The target is a ferredoxin from Bradymonadaceae.

Target sequence: MTSIDDSCSTIAENHCANCYSCAATVDGVTGAELCDVPSADGASENGCVDFLTEQCEREARTMQDPFGDLDQCEAALDDETCDGLVEREALDRPSAPERCERFL

Starting nanobody (VHH) sequence, numbered sequentially: EVQLVESGGGLVQAGGSLRLSCVASGILVGDVSLAWYRQPPGNERDWVATIKGGRLYYADSVKGRFTVSRDNAKNTLYLQMNSLEPEDTATYYCWDVDNDIWGQGTLVTVSS

Predicted complex (target, then binder):
């Protein structure tokens, strides 16, 4: 069993890694924009991870049993593609997969 | 009242080029976000490209081969498709993202 902190850092790391690697391949888009992270926090991938980890932890700690939802989010991020991230950004939709929307 | 009509599809050999048009009415193409999607036979619609404000977004599989543009005077969105591959075979749709209006589609078939 992983802790809330471990689960949140894992999904934040996965999401931020996807955003920043995909942003490198798209003109005029930043990793912060792809991950819906404020520009100050998203000046680096590490800033993105710190911001989203804290956001995830705050939400998860309000839940009676967050681990099933966190596991579903992690699985959705494993299936994520650059096209999915960039498409959602282009459509002004939430950056994170649906299973992750409450955490990220 | 918003209508989008795609045209320009057809049969083309691999390596060939094709330009699709999406003629709009009820909107100005310069004022809205517009996207191209495609639906391969027997599959779901896949995102191809979006023009939003001054930004152009492309799916990885089409980068460097496809170009989106618009002609405000003709109120038309274009998709220039170069270096076509059999996997580009699909019905191509124009979508008005802001108003959630789809065109009827134009079929592109790329033969090997």
């Amino acid at each position: 069993m992983t802790s809330i902190d471990d689960s949140c850092s894992t999904i934040a790391e996965n999401h931020c890694a996807n955003c920043y690697s995909c942003a490198a391949t798209v003109d005029g888009v930043t990793g912060a924009e792809l991950c819906d992270v404020p520009s100050a926090d998203g000046a680096s991938e590490n800033g993105c991870v710190d911001f989203l980890t804290e956001q995830c932890e705050r939400e998860a700690r309000t839940m009676q049993d967050p681990f099933g939802d966190l596991d579903q989010c992690e699985a959705a991020l494993d299936d994520e593609t650059c096209d999915g991230l960039v498409e959602r950004e282009a459509l002004d939709r939430p950056s994170a997969p649906e299973r992750c929307e409450r955490f990220l | 009242e918003v209508q989008l009509v795609e045209s320009g599809g057809g049969l083309v050999q691999a390596g060939g080029s094709l330009r699709l048009s999406c003629v709009a009415s009820g909107i100005l193409v310069g004022d809205v976000s517009l996207a191209w999607y495609r639906q391969p036979p027997g599959n779901e619609r896949d995102w191809v490209a979006t023009i939003k404000g001054g930004r152009l977004y492309y799916a990885d599989s089409v980068k460097g081969r496809f170009t989106v543009s618009r002609d405000n005077a003709k109120n038309t969105l274009y998709l220039q498709m170069n270096s076509l591959e059999p996997e580009d075979t699909a019905t191509y749709y124009c979508w008005d993202v802001d108003n959630d209006i789809w065109g009827q589609g134009t079929l592109v078939t790329v033969s090997s």

All structures and effects on binding reported here come from computation, not from experiment.

The first design mutates binder threonine 50 to valine, arginine 55 to histidine and tryptophan 95 to phenylalanine: a probable impairment of binding. In the parent sequence, CDR2 Thr50 rests against target Ala90, and CDR3 Trp95 against target Leu91. Arg55, also in CDR2, forms a salt bridge with target Glu33 and a hydrogen bond to the Gly28 backbone. The variant has no reliable pose, but the shorter, mostly neutral histidine is unlikely to preserve that salt bridge.

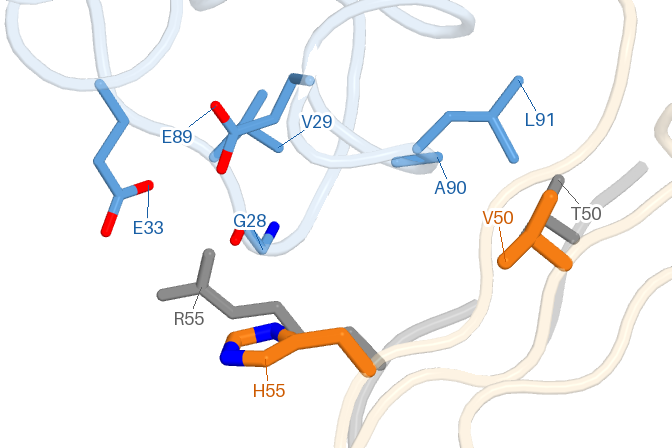
Arginine 55 to histidine and threonine 50 to valine near target Gly28, Glu33 and Ala90, with old side chains gray, new ones orange and target residues blue. The close-ups each come from a single predicted structure, whose polar contacts are dashed; some don't hold up in repeat predictions, and the text doesn't count them.

Mutating arginine 55 to tryptophan and alanine 59 to phenylalanine reduces predicted binding. Tryptophan offers no charge to target Glu33, while phenylalanine puts a nonpolar ring where CDR2 Ala59 only grazes target Asp83. Either could suit these acidic surroundings poorly, although the complex is too uncertain to show it.

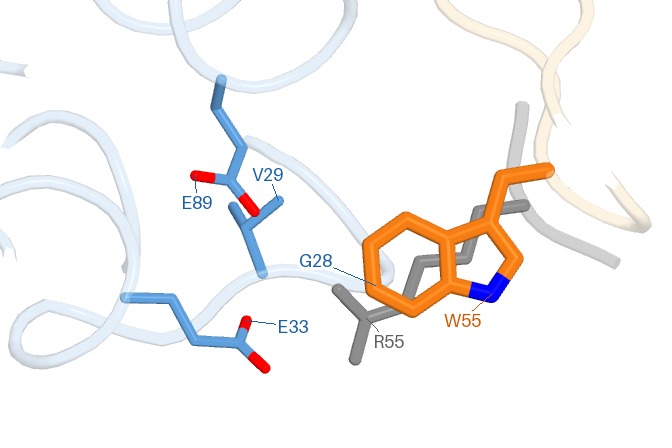
Arginine 55 to tryptophan near target Gly28, Glu33 and Glu89.

The variant with lysine 52 to arginine, arginine 55 to lysine and tryptophan 95 to glutamate is dropped; it is predicted to bind worse. In the parent sequence, CDR2 Lys52 pairs with target Asp92, touches Ala90 and hydrogen-bonds to the Glu89 backbone. The new contacts cannot be assigned. The CDR2 exchanges conserve charge, so the cost may lie in their altered reach or in placing an acid beside nonpolar target Leu91.

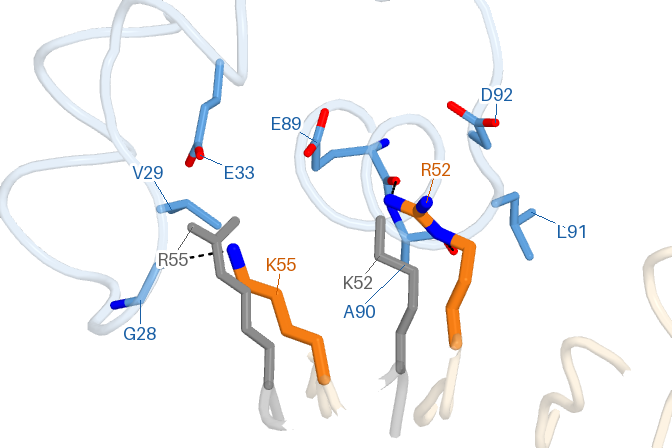
Lysine 52 to arginine and arginine 55 to lysine near target Glu33, Glu89 and Asp92.

Arginine 55 to tyrosine with tyrosine 57 to isoleucine gives a large predicted impairment. The ring of CDR2 Tyr57 covers target Val86, Glu89 and Ala90 along a helix. No dependable complex emerges, but giving up both this broad surface and the charge of Arg55 plausibly explains the loss.

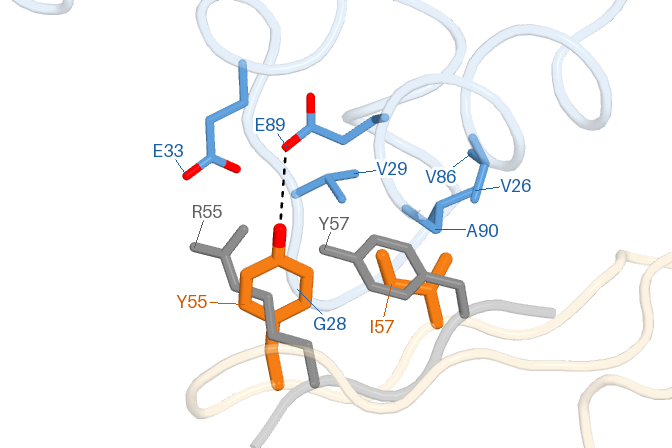
Tyrosine 57 to isoleucine and arginine 55 to tyrosine near target Glu33, Val86, Glu89 and Ala90.

The computed effect of tyrosine 57 to aspartate, alanine 59 to proline and tryptophan 95 to methionine is to reduce binding. Aspartate would replace aromatic packing with a negative charge near target Glu89, proline may strain the backbone, and methionine may fit target Leu91 less well. Without a trustworthy pose, these remain possibilities.

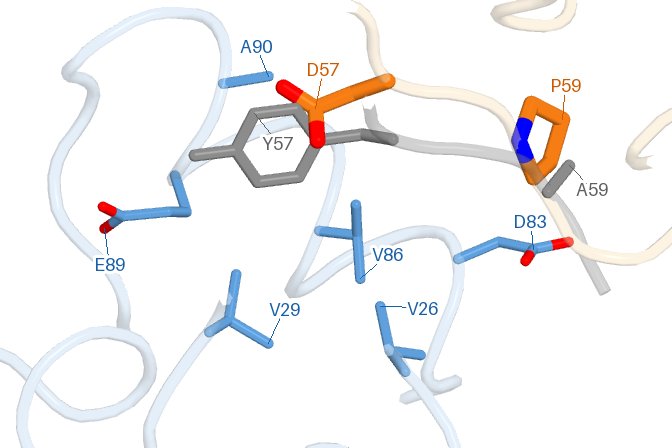
Tyrosine 57 to aspartate and alanine 59 to proline near target Asp83, Val86 and Glu89.

The variant with tyrosine 57 to phenylalanine and alanine 59 to arginine is predicted to bind better and becomes the parent sequence. Phe57 keeps target Val86 and Ala90 and exchanges contact with Glu89 for Val29, a nonpolar setting suited to a ring without a hydroxyl. Arg59 lies against target Asp83 and forms a salt bridge that alanine cannot make. An unfavorable approach between binder Asp60 and that same aspartate also disappears. Better charge matching probably contributes, though neither mutation is tested alone.

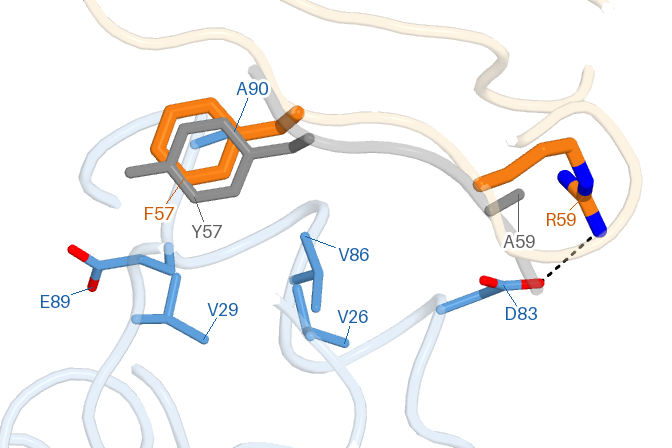
Tyrosine 57 to phenylalanine and alanine 59 to arginine near target Val29, Asp83, Val86 and Ala90.

Arginine 55 to isoleucine with phenylalanine 57 to tryptophan yields a predicted impairment. In the new parent sequence, Arg55 pairs with target Glu89 as well as Glu33, which isoleucine cannot do. Tryptophan may also be too bulky for the patch of target Val29, Val86 and Ala90, but the variant's placement is unresolved.

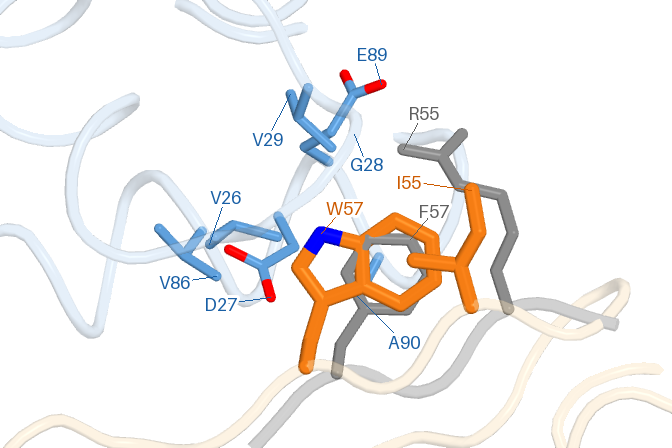
Phenylalanine 57 to tryptophan and arginine 55 to isoleucine near target Val29, Val86, Glu89 and Ala90.

What arginine 55 to lysine and arginine 59 to lysine do together is reduce modelled binding. Lys59 retains the packing and salt bridge with target Asp83. Lys55 keeps the hydrogen bond to the target Gly28 backbone but no longer pairs with Glu33 or Glu89. Positive charge alone thus seems insufficient at position 55, where arginine's longer reach and broad guanidinium group can engage several partners at once.

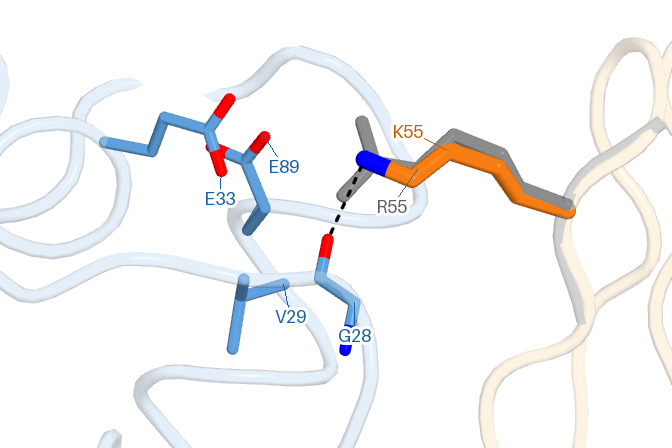
Arginine 55 to lysine near target Gly28, Glu33 and Glu89.

The design with threonine 50 to proline and arginine 55 to alanine is discarded; its predicted binding is far worse. Alanine removes the side chain that engages target Gly28, Glu33 and Glu89, and proline may distort the binder strand facing target Ala90. No reliable structure is available to separate these effects.

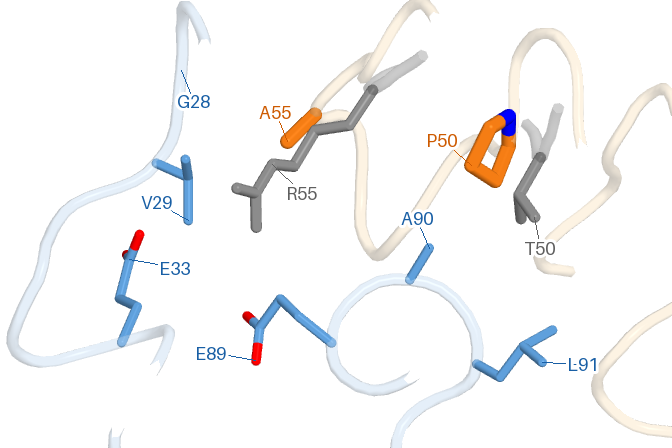
Arginine 55 to alanine and threonine 50 to proline near target Glu33, Glu89 and Ala90.

Lysine 52 to arginine, phenylalanine 57 to methionine and tryptophan 95 to glutamine produce a large computed impairment. The binding geometry is uncertain. Flexible side chains replace the rings that contact target Val29, Val86, Ala90 and Leu91, which may loosen nonpolar packing, and arginine may not reproduce the fit of lysine at target Asp92.

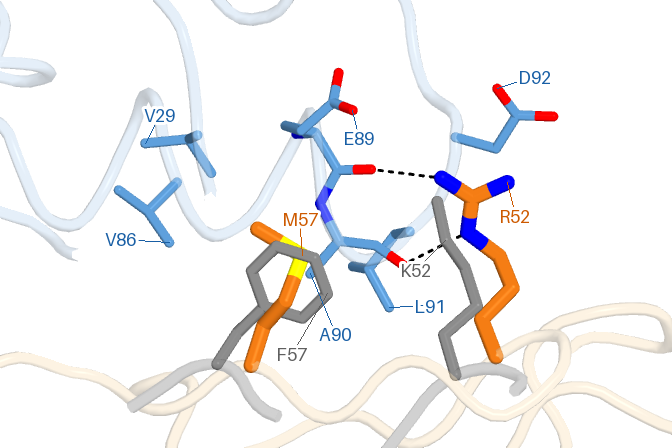
Lysine 52 to arginine and phenylalanine 57 to methionine near target Val86, Ala90 and Asp92.

The expected effect of lysine 52 to serine and valine 97 to tyrosine is weaker binding. In CDR3, Tyr97 keeps valine's contact with target Leu91 and adds Arg93. Ser52, however, only brushes target Ala90, losing the Asp92 salt bridge and the hydrogen bond to the Glu89 backbone. Serine appears too short for these polar partners, and the added packing apparently does not compensate.

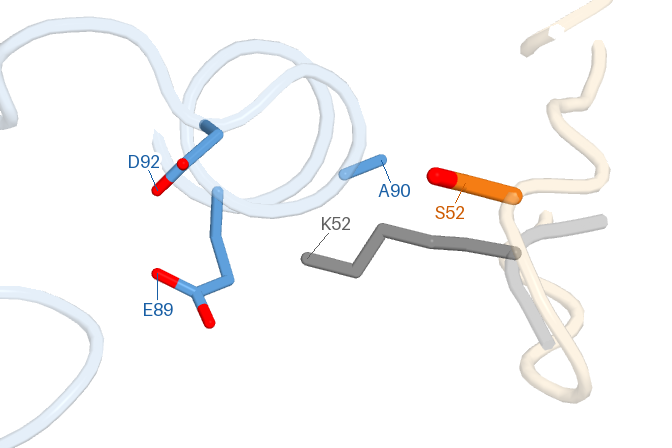
Lysine 52 to serine near target Glu89, Ala90 and Asp92.

The variant with aspartate 31 to glutamate, serine 33 to leucine and lysine 52 to asparagine is kept as the parent sequence; it is predicted to bind far better. In CDR1, Leu33 meets target Leu91 where serine has no lasting contact, while position 31 has no steady partner before or after. Asn52 gives up the salt bridge but hydrogen-bonds to target Asp92 and the Ala90 backbone. Binder Phe57 gains contact with target Glu89, and binder Trp95 and Val97 lose their packing against Leu91. The gain plausibly reflects leucine taking over this nonpolar contact alongside well-placed hydrogen bonds from asparagine, in unknown proportions.

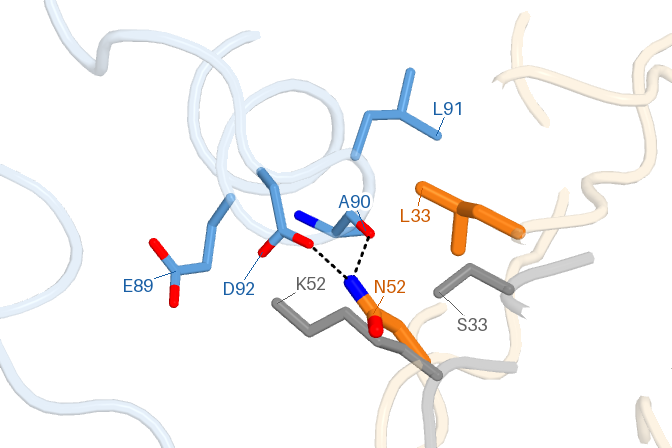
Lysine 52 to asparagine and serine 33 to leucine near target Ala90, Leu91 and Asp92.

Valine 97 to glutamate with aspartate 100 to lysine gives a predicted improvement, and both enter the parent sequence. Whereas Val97 only skims target Leu91 and Arg93, Glu97 lies against both and forms a salt bridge with Arg93. Binder Tyr37, in the framework, gains a hydrogen bond to that arginine, Leu33 reaches target Asp92 and Thr50 reaches target Leu91, although binder Lys63 loses its hydrogen bond to the target Thr25 backbone. Position 100 has no persistent contact in either form, so pairing with Arg93 is the likelier explanation, though it is not isolated.

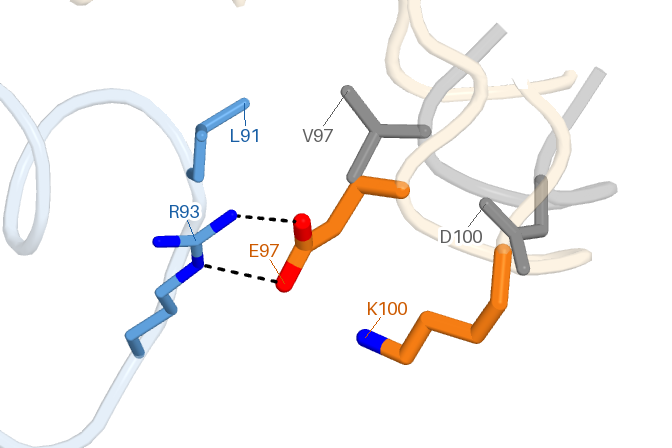
Valine 97 to glutamate and aspartate 100 to lysine, with target Leu91 and Arg93.

Mutating arginine 59 to lysine and tryptophan 95 to threonine lowers computed binding. Lys59 keeps the salt bridge to target Asp83 but not the packing, and Thr95 loses tryptophan's marginal contact with target Arg93. Binder Trp47 gains target Ala90, but Tyr37 disengages from target Glu87 and Glu97 no longer packs against Arg93. The bulk of Trp95 may support neighboring side chains despite making little direct contact.

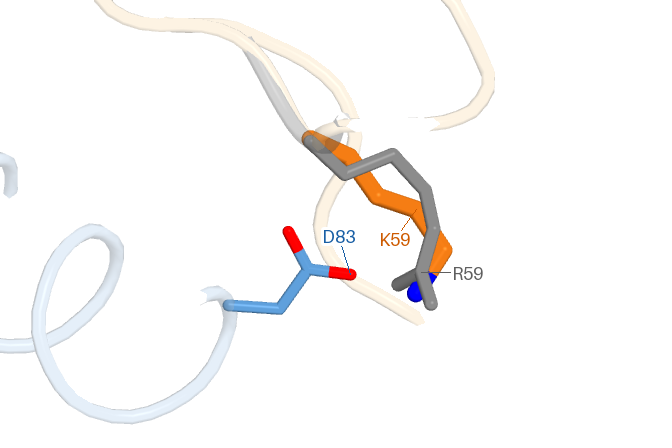
Arginine 59 to lysine near target Asp83.

The design with threonine 50 to isoleucine and asparagine 52 to proline is dropped; it is expected to bind far worse. Ile50 adds contact with target Glu87, but Pro52 merely rests on target Ala90 and cannot donate asparagine's hydrogen bonds. Binder Asp46 comes close to the like-charged target Glu87. Although binder Trp47 gains packing and a backbone hydrogen bond at target Asp83, Asp60 loses its bond to that residue, Tyr37 its bond to target Arg93, and Leu33 its contact with target Asp92. This pattern suggests a shifted interface with poorer polar matching.

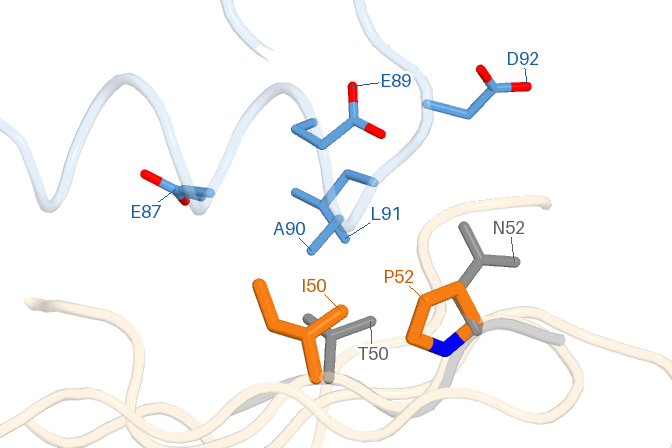
Threonine 50 to isoleucine and asparagine 52 to proline near target Glu87, Ala90 and Asp92.

Threonine 50 to arginine with arginine 59 to aspartate results in a large predicted impairment. The variant cannot be placed with confidence. Arginine probably crowds the space that Thr50 occupies against target Ala90 and Leu91, while Asp59 would turn attraction to target Asp83 into repulsion.

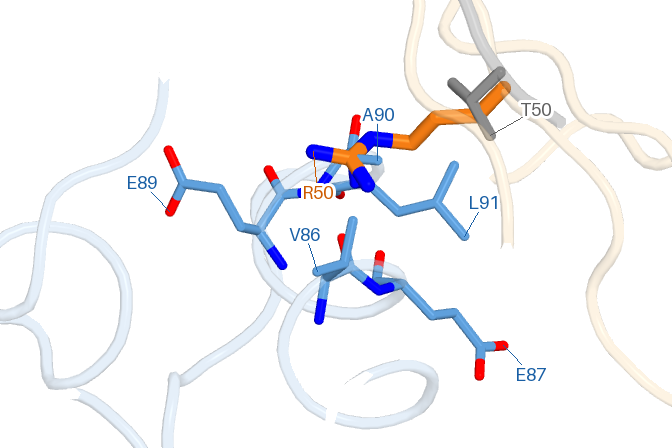
Threonine 50 to arginine, laid onto the pose of the parent sequence, near target Glu87, Ala90 and Leu91.

What leucine 33 to glycine and glutamate 97 to valine do is sharply reduce predicted binding. Gly33 has no side chain to cover target Leu91 and Asp92, and Val97 touches Leu91 but not Arg93. Binder Tyr37 also loses target Arg93 and Thr50 loses Leu91, while Phe57 regains target Val29. Both mutations thus appear to loosen the hold on the same target loop.

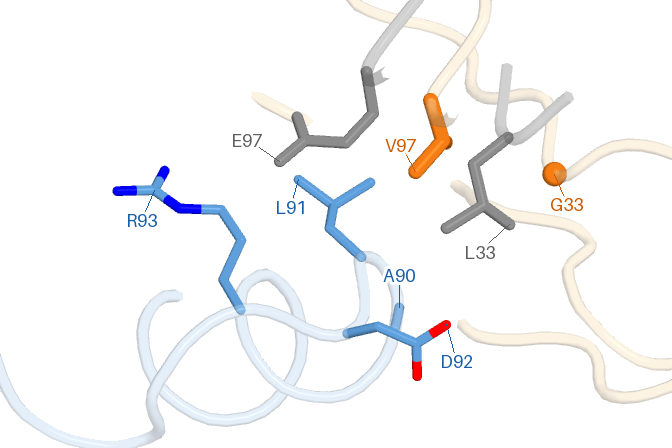
Glutamate 97 to valine and leucine 33 to glycine near target Leu91, Asp92 and Arg93.

The variant with leucine 33 to valine and phenylalanine 57 to aspartate is set aside; its modelled binding is far worse. No well-defined pose is obtained. Valine may fall short of target Leu91, and aspartate would put a charge against nonpolar target Val86 and Ala90, close to acidic Glu89.

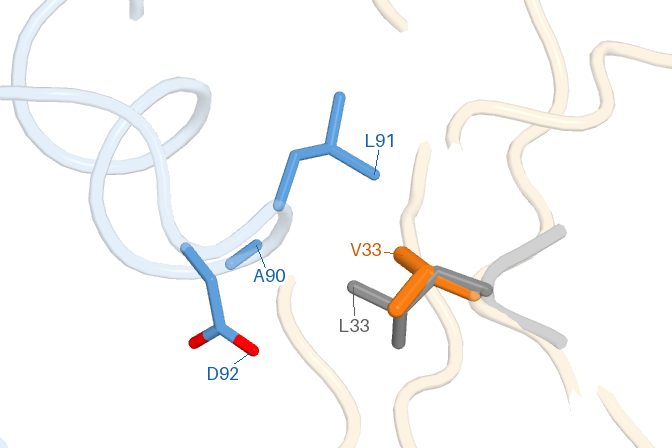
Leucine 33 to valine, laid onto the pose of the parent sequence, near target Ala90, Leu91 and Asp92.

Leucine 33 to asparagine, threonine 50 to isoleucine and asparagine 52 to isoleucine bring a large computed impairment. Asn33 makes no stable contact, and Ile52 touches target Ala90 without hydrogen bonding. Ile50 again reaches target Glu87, with binder Asp46 near that acid and Trp47 engaging target Asp83. Binder Tyr37 loses its packing against Glu87 and its bond to target Arg93, and Glu97 loses its packing against Arg93. The recurring shift may stem from added bulk at position 50 or from lost hydrogen bonds at 52, since both Ile50 designs share these features.

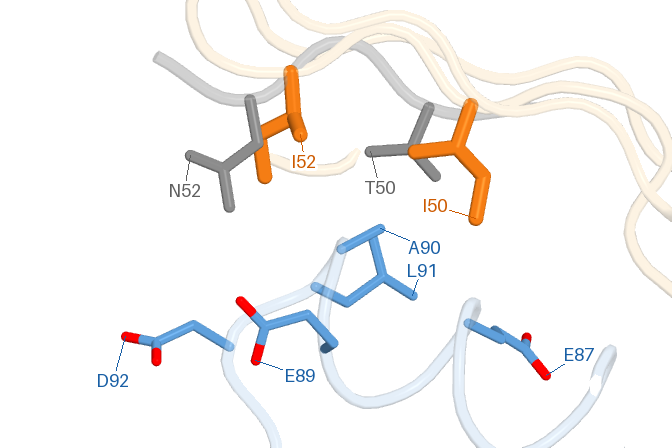
Threonine 50 to isoleucine and asparagine 52 to isoleucine near target Glu87, Ala90 and Asp92.

The best design carries aspartate 31 to glutamate, serine 33 to leucine, lysine 52 to asparagine, tyrosine 57 to phenylalanine, alanine 59 to arginine, valine 97 to glutamate and aspartate 100 to lysine. It is predicted to bind far better than the starting nanobody, and its interface is modelled with confidence.

Final sequence: EVQLVESGGGLVQAGGSLRLSCVASGILVGEVLLAWYRQPPGNERDWVATINGGRLFYRDSVKGRFTVSRDNAKNTLYLQMNSLEPEDTATYYCWDEDNKIWGQGTLVTVSS

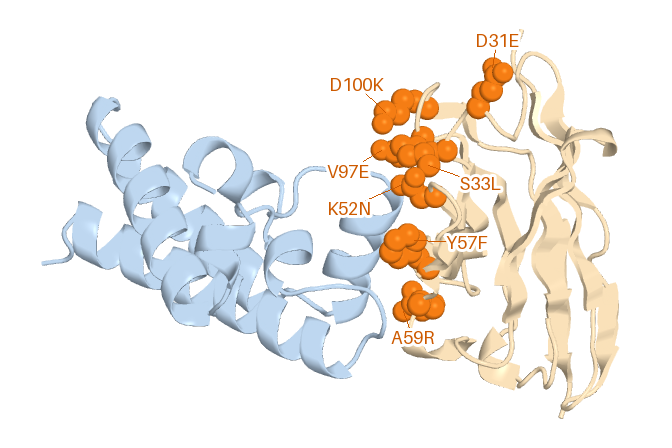
The final complex, with the target pale blue, the binder pale orange and side chains that differ from the start as orange spheres.

The predictions favor a binder that covers the target's nonpolar Val86, Ala90 and Leu91 and complements the charges around them. The cover comes from an aromatic Phe57, a compact Thr50 and an aliphatic Leu33, supported by framework Trp47. Around it, Arg55 pairs with target Glu33 and Glu89, Arg59 with target Asp83, and Glu97 with target Arg93. Neutral Asn52 supplies hydrogen bonds to target Asp92 and the Ala90 backbone, while Tyr37 bonds to target Glu87 and Arg93. Binder Glu31 and Lys100 have no evident interface role.

Because every design combines mutations, preferences at single positions are inferences. The predictions disfavor designs that replace either arginine, even with lysine, put an acid at binder position 57 or 59, shorten Leu33, introduce bulk or proline at 50, or remove hydrogen bonding at 52. Added packing is not predicted to make up for lost polar contacts at this site.